Engineer: A lone tyrosine, set on a strand near a helix, marks this site on the NAC-A/B domain of nascent polypeptide-associated complex subunit alpha from Kluyveromyces lactis.

The target is: SKNEKKARELILKLGLKPIQGVSRVTFKKKDGQIFAIDRPEVYKSQGGNFVVFGEAKVDDFTQRL

The starting antibody Fv is: VH: QVQLVQSGAEVKKPGASVKVSCKASGYTFTSYNINWMRQAPGQGLEWMGWIYPGNGNTTYADKFQGRVTFTLDTSISTAYMELSRLRSDDTAVYYCARLNYEDDDDDFSGPIWGQGTLVTVSS VL: DVVMTQSPLSLPVTLGQPASISCRSSQSLRLPGGINALHWYLQKPGQSPQLLIYLASYRASGVPDRFSGSGSGTDFTLKISRVEAEDVGVYYCMQDYTWSPTFGQGTKLEIK

Here is the predicted structure of the unmutated complex.
Amino acid sequence: SKNEKKARELILKLGLKPIQGVSRVTFKKKDGQIFAIDRPEVYKSQGGNFVVFGEAKVDDFTQRL
Amino acid sequence: QVQLVQSGAEVKKPGASVKVSCKASGYTFTSYNINWMRQAPGQGLEWMGWIYPGNGNTTYADKFQGRVTFTLDTSISTAYMELSRLRSDDTAVYYCARLNYEDDDDDFSGPIWGQGTLVTVSS
Amino acid sequence: DVVMTQSPLSLPVTLGQPASISCRSSQSLRLPGGINALHWYLQKPGQSPQLLIYLASYRASGVPDRFSGSGSGTDFTLKISRVEAEDVGVYYCMQDYTWSPTFGQGTKLEIK
Repeated sequence: SKNEKKARELILKLGLKPIQGVSRVTFKKKDGQIFAIDRPEVYKSQGGNFVVFGEAKVDDFTQRL
Repeated sequence: QVQLVQSGAEVKKPGASVKVSCKASGYTFTSYNINWMRQAPGQGLEWMGWIYPGNGNTTYADKFQGRVTFTLDTSISTAYMELSRLRSDDTAVYYCARLNYEDDDDDFSGPIWGQGTLVTVSS
Repeated sequence: DVVMTQSPLSLPVTLGQPASISCRSSQSLRLPGGINALHWYLQKPGQSPQLLIYLASYRASGVPDRFSGSGSGTDFTLKISRVEAEDVGVYYCMQDYTWSPTFGQGTKLEIK
């Protein structure tokens, strides 16, 4: 399929290898808003960059306190 | 033509070190890991580790940690594997390989293996 | 480390007959897009390993179509529809799902 072909090309081109044991990734936009991806699929490329797959949601961590 | 050419066979005594070279041609040396494997006579393939020529990062298999060192000379597109404190059970054919591939409709670029280097360790 | 287990380890086959080799991994090798980081190599006597099948099911350039690969997740199979004399050698499955690739033990195919 087109999706399979695109995934194959990306994985081959970037050499992605999965990283296990990551339950959450957070990132902060320049405006201060925090987004999180729960149960992400995390991959490492050649050269050490990380690629994260998953649905990003606004993280309101003040409610967790 | 994409290829990896290794240095010639070596005979060593126990306790010595050996350094095997692996010269790359036909592709961008700094873009792909160089993996090292070995194969003892009559045995299967065993992964020893890799080096990424783009930044020099290495990973060594646990079994070889502390005895193996990977180095580079990027000016001549060459990777090196040095194994120290040799034992008789280090007798094997040693391979370097680029295990990545690209599948372009016009040009498939698959994994490339060196021809192998026999290292014999005997007293 | 991901453990790769092949069966059988010795495979005597009559010329012209089919052959099948199984490879199992200790964890899933599934990547995004439904593809799997499992590859098959043939090492002919006296030669370096050569790629037959990559990503479980894609034939490498120049590999005859009598070779096919299938499977997903943890269970993979290499099939040869009709074995020829040139197919003699040791077959290895290899995973590169992690940055520490590992090989199966090898399956020695011989003509009986």

Analyst: Every structure and outcome here is computed, and none rests on a binding measurement. Numbering runs sequentially along each chain, with no antibody scheme. Binder residues are marked heavy or light, and the rest belong to the target.

Engineer: The first variant introduces heavy Y101F and D103E in CDR-H3. The starting design has no reliable pose, so the old contacts are unknown. What happens to binding?

Analyst: Predicted binding decreases. The variant has no reliable pose either, so contacts cannot explain why. The starting design remains the parent sequence, the best so far, on which each variant is built.

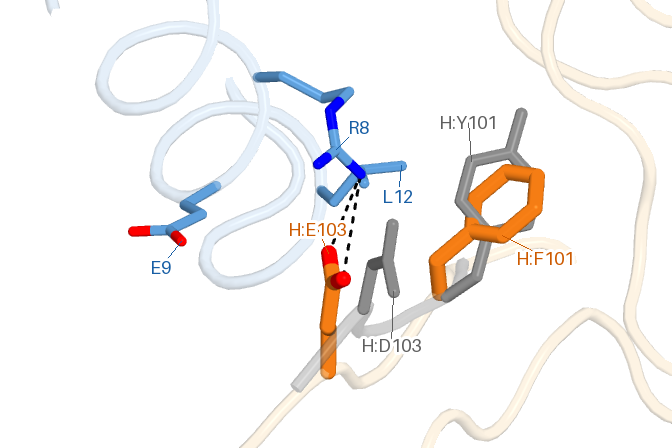
Heavy Y101F and D103E near target R8, E9 and L12, with the old binder overlaid on the new pose, old side chains gray, new ones orange and target residues blue. The close-ups each come from a single predicted structure, whose polar contacts are dashed; some don't hold up in repeat predictions, and the text doesn't count them.

Engineer: After the same pair plus light P32I in CDR-L1, again with no known old contacts, how well does this antibody bind?

Analyst: Better than before, by prediction, and all three enter the parent sequence. A defined pose appears, with light I32 lying against E41, Y43 and F53 and hydrogen-bonding through its backbone to Y43. Heavy F101 and E103 both meet target L12, and the glutamate forms a salt bridge with R8. The pair alone does worse, so light P32I makes the difference here. Isoleucine probably suits this aromatic patch because it offers a branched hydrophobic side chain and the backbone NH that proline lacks.

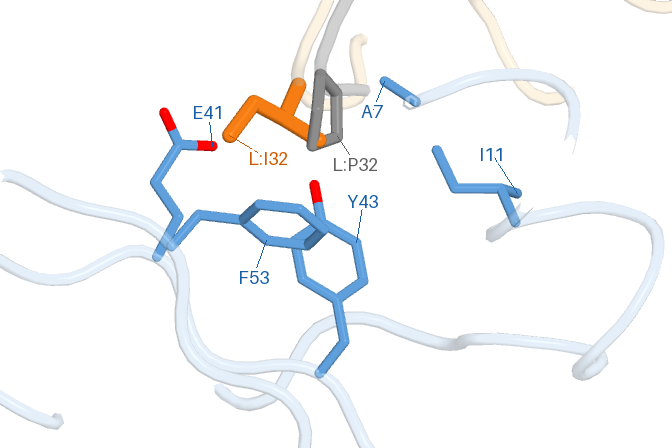
Light P32I with target A7, I11, E41, Y43 and F53.

Engineer: Heavy Y52 in CDR-H2 rests on the target's Q46 and G47 loop, and light T98 in CDR-L3 grazes K17. Up, down or flat: binding after heavy Y52N and light T98W?

Analyst: Far down in the prediction, with no trustworthy pose left. Asparagine may cover too little of that loop, or tryptophan may be too bulky for its place.

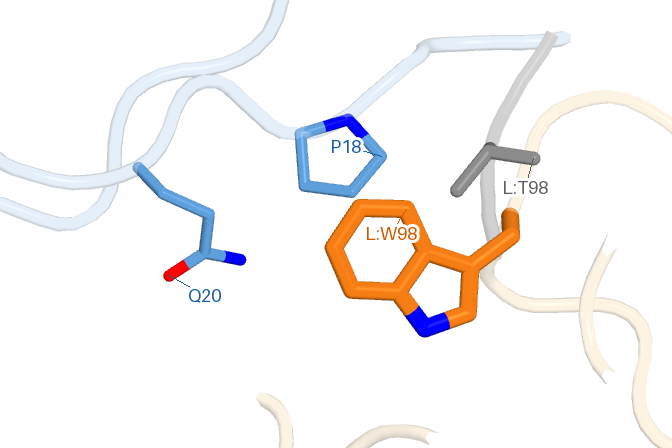
Light T98W with target P18 and Q20.

Engineer: Heavy E102 and F108 in CDR-H3 make no lasting target contact. True or false: a variant with heavy E102D and F108S would outperform the parent sequence.

Analyst: True, it is predicted to do so slightly, and both carry forward. Neither new residue holds the target. Heavy F101 gains a backbone-to-backbone hydrogen bond with L12, while heavy E103 loses its salt bridge to R8. The benefit may be indirect, through the loop's shape.

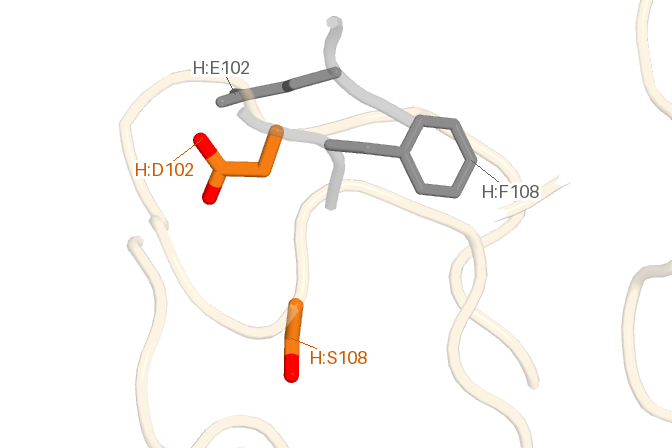
Heavy E102D and F108S, with the old binder overlaid on the new pose and no target residue near enough to draw.

Engineer: In CDR-L3, light Y97 lies on P18 and hydrogen-bonds to Q20, while light W99 covers K17, K44, S45 and Q46. Is binding better after light Y97T and W99Q, or not?

Analyst: Not better; it is predicted to be about unchanged, so the parent sequence stays. Both smaller residues only skim K17, and the threonine also skims P18. New hydrogen bonds, from heavy N100 to the L12 backbone and from light Y58 to E4, may offset the lost aromatic packing.

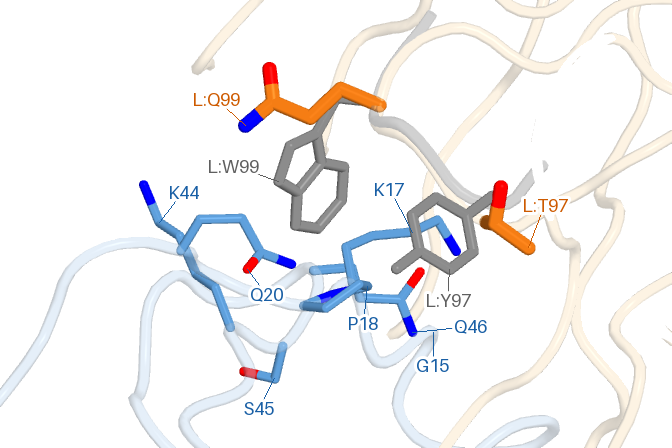
Light Y97T and W99Q with target K17, P18, Q20, K44, S45 and Q46.

Engineer: Heavy N55 in CDR-H2 brushes G47, and light L31 in CDR-L1 sits against I11 and P18. Would heavy N55L with light L31V count as affinity-maturing?

Analyst: No, modelled affinity stays flat, and neither is kept. The pose shifts, bringing light V31 onto L12, while heavy L55 only grazes Q46 and G47. Target Q46 trades hydrogen bonds with heavy S31 and N100 for one with heavy N33, so the contacts seem rearranged without net gain.

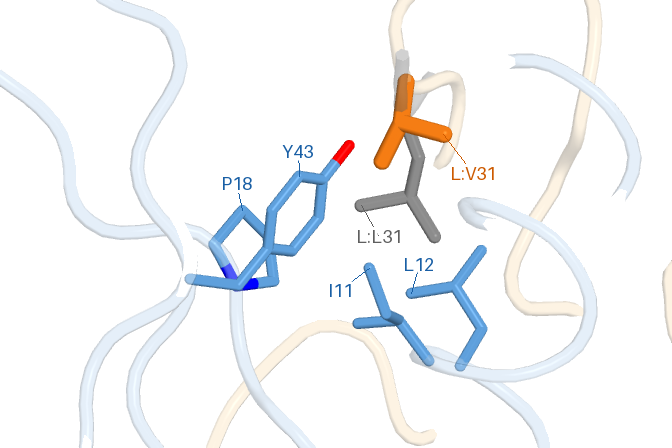
Light L31V with target I11, L12, P18 and Y43.

Engineer: Heavy F101 holds L12 by packing and a backbone bond, and heavy E103 just reaches K13. Suppose heavy F101Y and E103D restore the starting residues. What happens to binding?

Analyst: Predicted binding stays put, as does the parent sequence. The restored residues make the same contacts, though some are lost elsewhere, at Q46 and I11. Either aromatic ring apparently serves against L12, and the backbone bond needs no particular side chain.

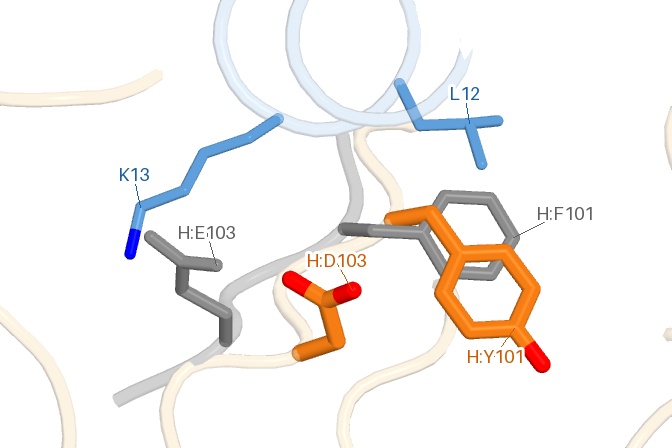
Heavy F101Y and E103D with target L12 and K13.

Engineer: Heavy Y52 lies over Q46 and G47, and light I35 in CDR-L1 leans on R8 and I11 of the helix. After heavy Y52Q and light I35D, how well does the antibody bind?

Analyst: Far less well, the prediction says, and it finds no dependable pose. Aspartate might seem a match for R8, but placing a charge against hydrophobic I11 is probably costly. Losing the heavy Y52 ring could also be responsible, and this variant cannot separate the two.

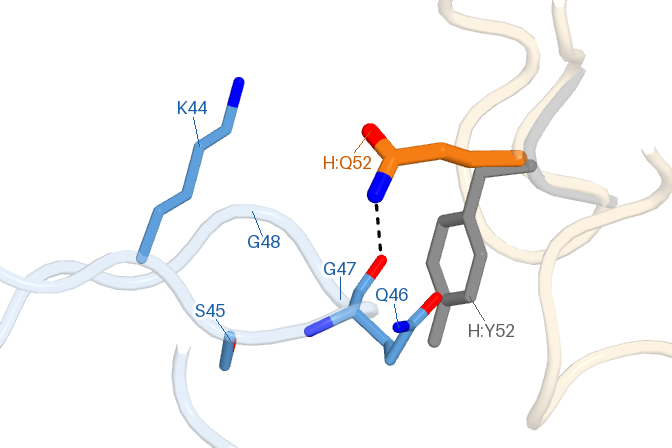
Heavy Y52Q with target K44 through G48, the old binder overlaid on the new pose.

Engineer: Heavy D102 has no stable contact, and heavy E103 skims K13. Up, down or flat: binding after heavy D102G and E103D?

Analyst: Flat, as computed, so neither is adopted. Heavy G102 grazes K13, which also gains backbone hydrogen bonds from heavy D103 and D104 and a salt bridge with heavy D105. However, heavy D105 nears the like-charged E9, heavy F101 loses its bond to L12, and light I35 leaves I11. These effects plausibly cancel.

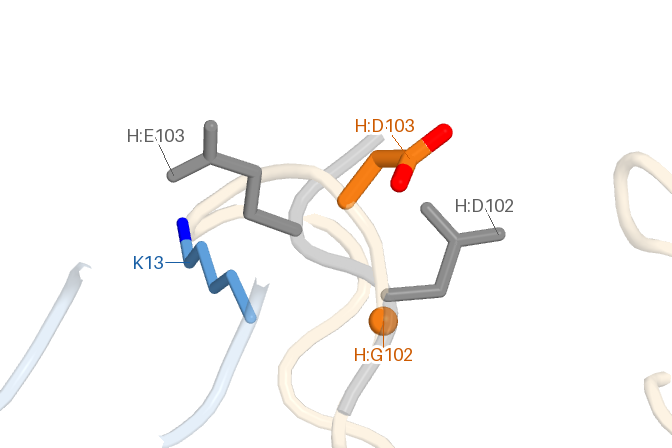
Heavy D102G and E103D with target K13.

Engineer: Heavy F101 rests on and bonds to L12, and the backbone of light D96 in CDR-L3 bonds to K17. True or false: heavy F101H with light D96Q would outperform the parent sequence.

Analyst: False, it is expected to underperform. Heavy H101 hardly reaches L12, light Q96 hardly reaches K17, and both hydrogen bonds go. Heavy N100 and D102 pick up contacts with target L12, apparently without making up the loss. The more polar histidine may suit leucine poorly, though either substitution could be the cause.

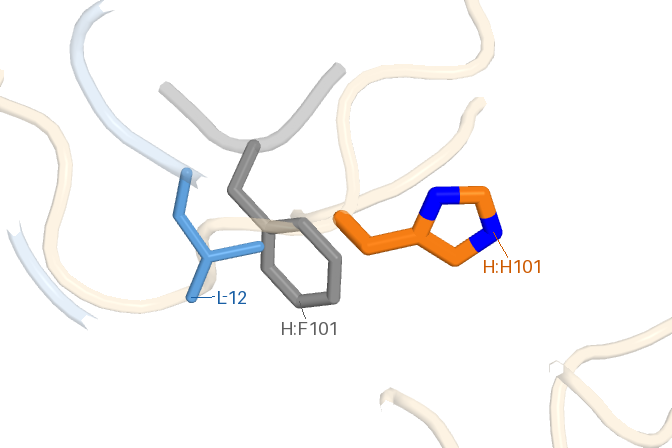
Heavy F101H with target L12, the old binder overlaid on the new pose.

Engineer: Heavy F101 has that same hold on L12, while heavy P111, at the end of CDR-H3, makes no consistent contact. Is binding better after heavy F101Y and P111D, or not?

Analyst: Not. It is predicted to be worse. Heavy Y101 only brushes L12, and heavy N100 switches its hydrogen bond from Q46 to L12, although heavy E103 regains its salt bridge to R8. Since tyrosine is tolerated in an earlier variant, suspicion falls on heavy P111D, which may remove a brace for the loop.

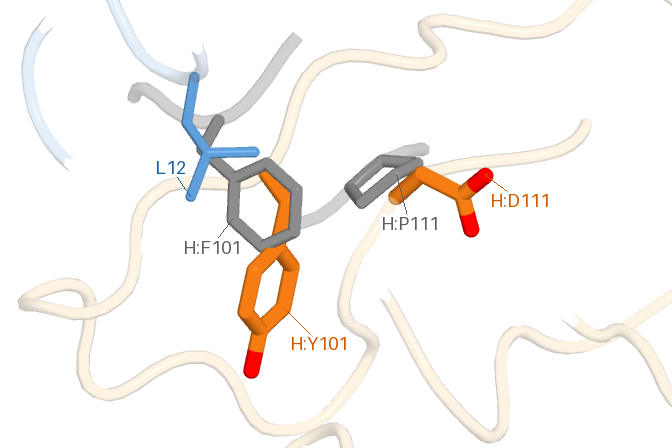
Heavy F101Y and P111D with target L12.

Engineer: Heavy N100 in CDR-H3 hydrogen-bonds to Q46. Light I32 contacts E41, Y43 and F53, with its backbone bond to Y43. Would heavy N100G with light I32P be affinity-maturing?

Analyst: No, the pair erodes predicted affinity. Light P32 still meets E41 and Y43 but loses F53 and the hydrogen bond, which fits proline's missing NH. Heavy G100 gives up Q46 and merely grazes L12, so it may share the blame.

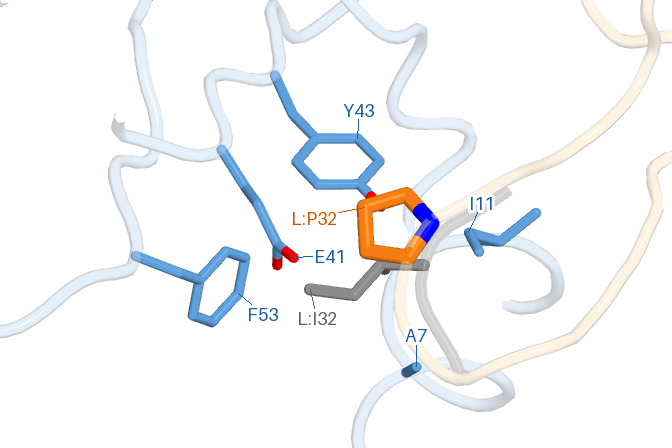
Light I32P with target A7, I11, E41, Y43 and F53.

Engineer: Heavy N33 in CDR-H1 sits against Q46, and heavy E103 lightly touches K13. If heavy N33H and E103D go in, what happens to binding?

Analyst: Modelled binding stays put, and the parent sequence stands. Heavy H33 keeps the Q46 contact, heavy D103 packs against K13 in a salt bridge, and light Y58 bonds to E4. Heavy F101 again loses its backbone bond to L12, suggesting that the loop trades one hold on the helix for another.

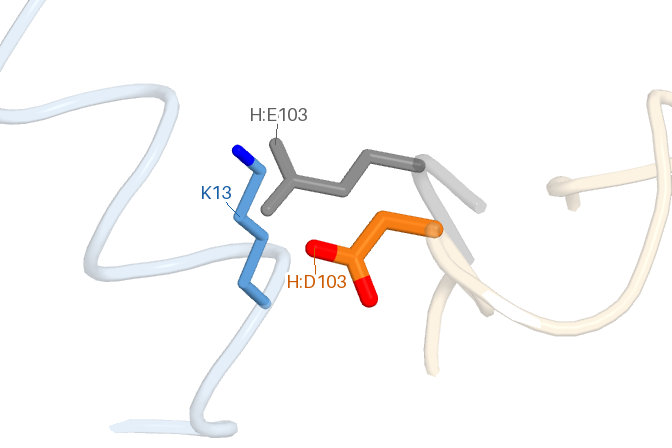
Heavy E103D with target K13.

Engineer: Light G33 in CDR-L1 scarcely reaches E4, while light Y97 lies on P18 and bonds to Q20. After light G33H and Y97E, how well does the antibody bind?

Analyst: It is expected to bind better than before, and both join the parent sequence. Light H33 settles against N3 and E4, light I35 adds A7, and light Y58 hydrogen-bonds to E4. Light E97 only skims K17 and P18, and heavy S31 loses its bond to Q46. Fuller coverage of the start of the helix is a plausible reason, but neither substitution is tested alone.

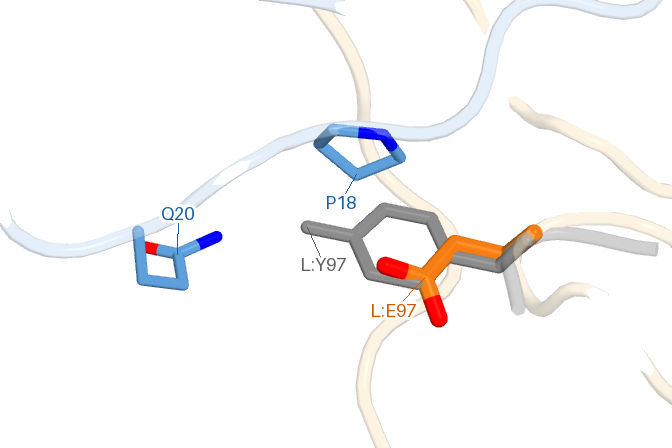
Light Y97E with target P18 and Q20.

Engineer: Heavy S31 in CDR-H1 now just brushes Q46, and light W99 spans K17, K44, S45 and Q46. Up, down or flat: binding after heavy S31Q and light W99Y?

Analyst: Sharply down in the prediction, with no credible pose. Tyrosine covers less than tryptophan, yet glutamine at light 99 is tolerated in an earlier variant, so size alone cannot explain it. Heavy S31Q may be at fault, or the tryptophan may matter more in this parent sequence.

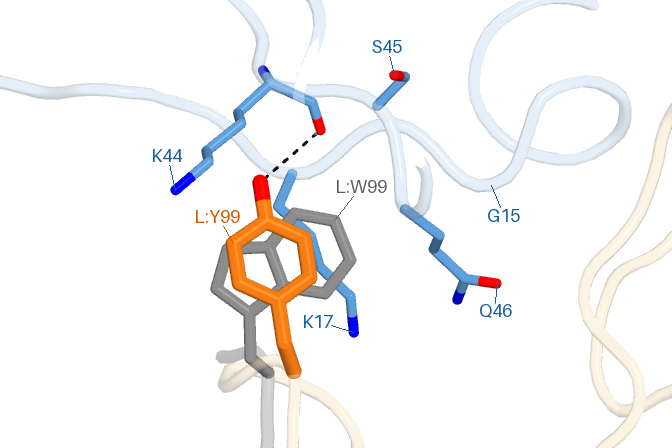
Light W99Y with target G15, K17, K44, S45 and Q46.

Engineer: Which design comes out best overall?

Analyst: The one carrying heavy Y101F, E102D, D103E and F108S with light P32I, G33H and Y97E. It is predicted to bind far better than the start, with moderate confidence in its interface.

Its sequence is: VH: QVQLVQSGAEVKKPGASVKVSCKASGYTFTSYNINWMRQAPGQGLEWMGWIYPGNGNTTYADKFQGRVTFTLDTSISTAYMELSRLRSDDTAVYYCARLNFDEDDDDSSGPIWGQGTLVTVSS VL: DVVMTQSPLSLPVTLGQPASISCRSSQSLRLIHGINALHWYLQKPGQSPQLLIYLASYRASGVPDRFSGSGSGTDFTLKISRVEAEDVGVYYCMQDETWSPTFGQGTKLEIK

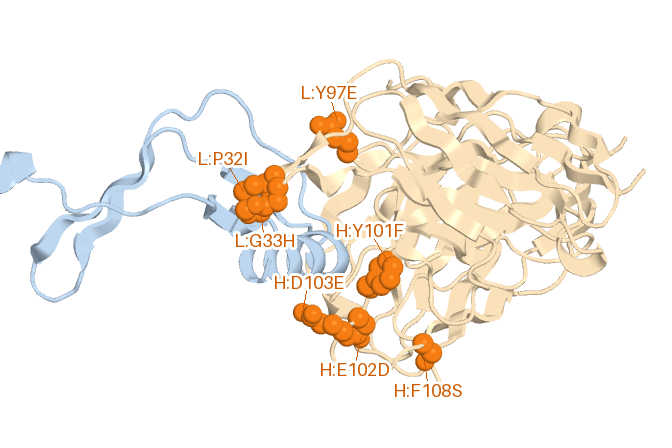
The final complex, with the target pale blue, the binder pale orange and side chains that differ from the start as orange spheres.

Engineer: What does this target want from a binder?

Analyst: The predictions favor a hydrophobic CDR-L1, most clearly isoleucine at light 32, against target Y43 and F53 with its backbone free to bond. Light L31 and I35 cover target I11, and histidine at light 33, favored together with light E97, reaches N3 and E4. Light Y54, L55 and Y58 also line the helix. Heavy 101 suits phenylalanine or tyrosine against L12, while the rings of heavy Y52 and light W99 flank the Q46 loop.

The warnings come from paired substitutions, so they are less certain. The predictions disfavor proline at light 32, a charge at light 35, histidine at heavy 101 and bulk at light 98, along with replacing heavy Y52, heavy N100, heavy P111 or light D96. They also strongly disfavor heavy S31Q together with light W99Y, and added salt bridges to target K13 bring no net predicted gain.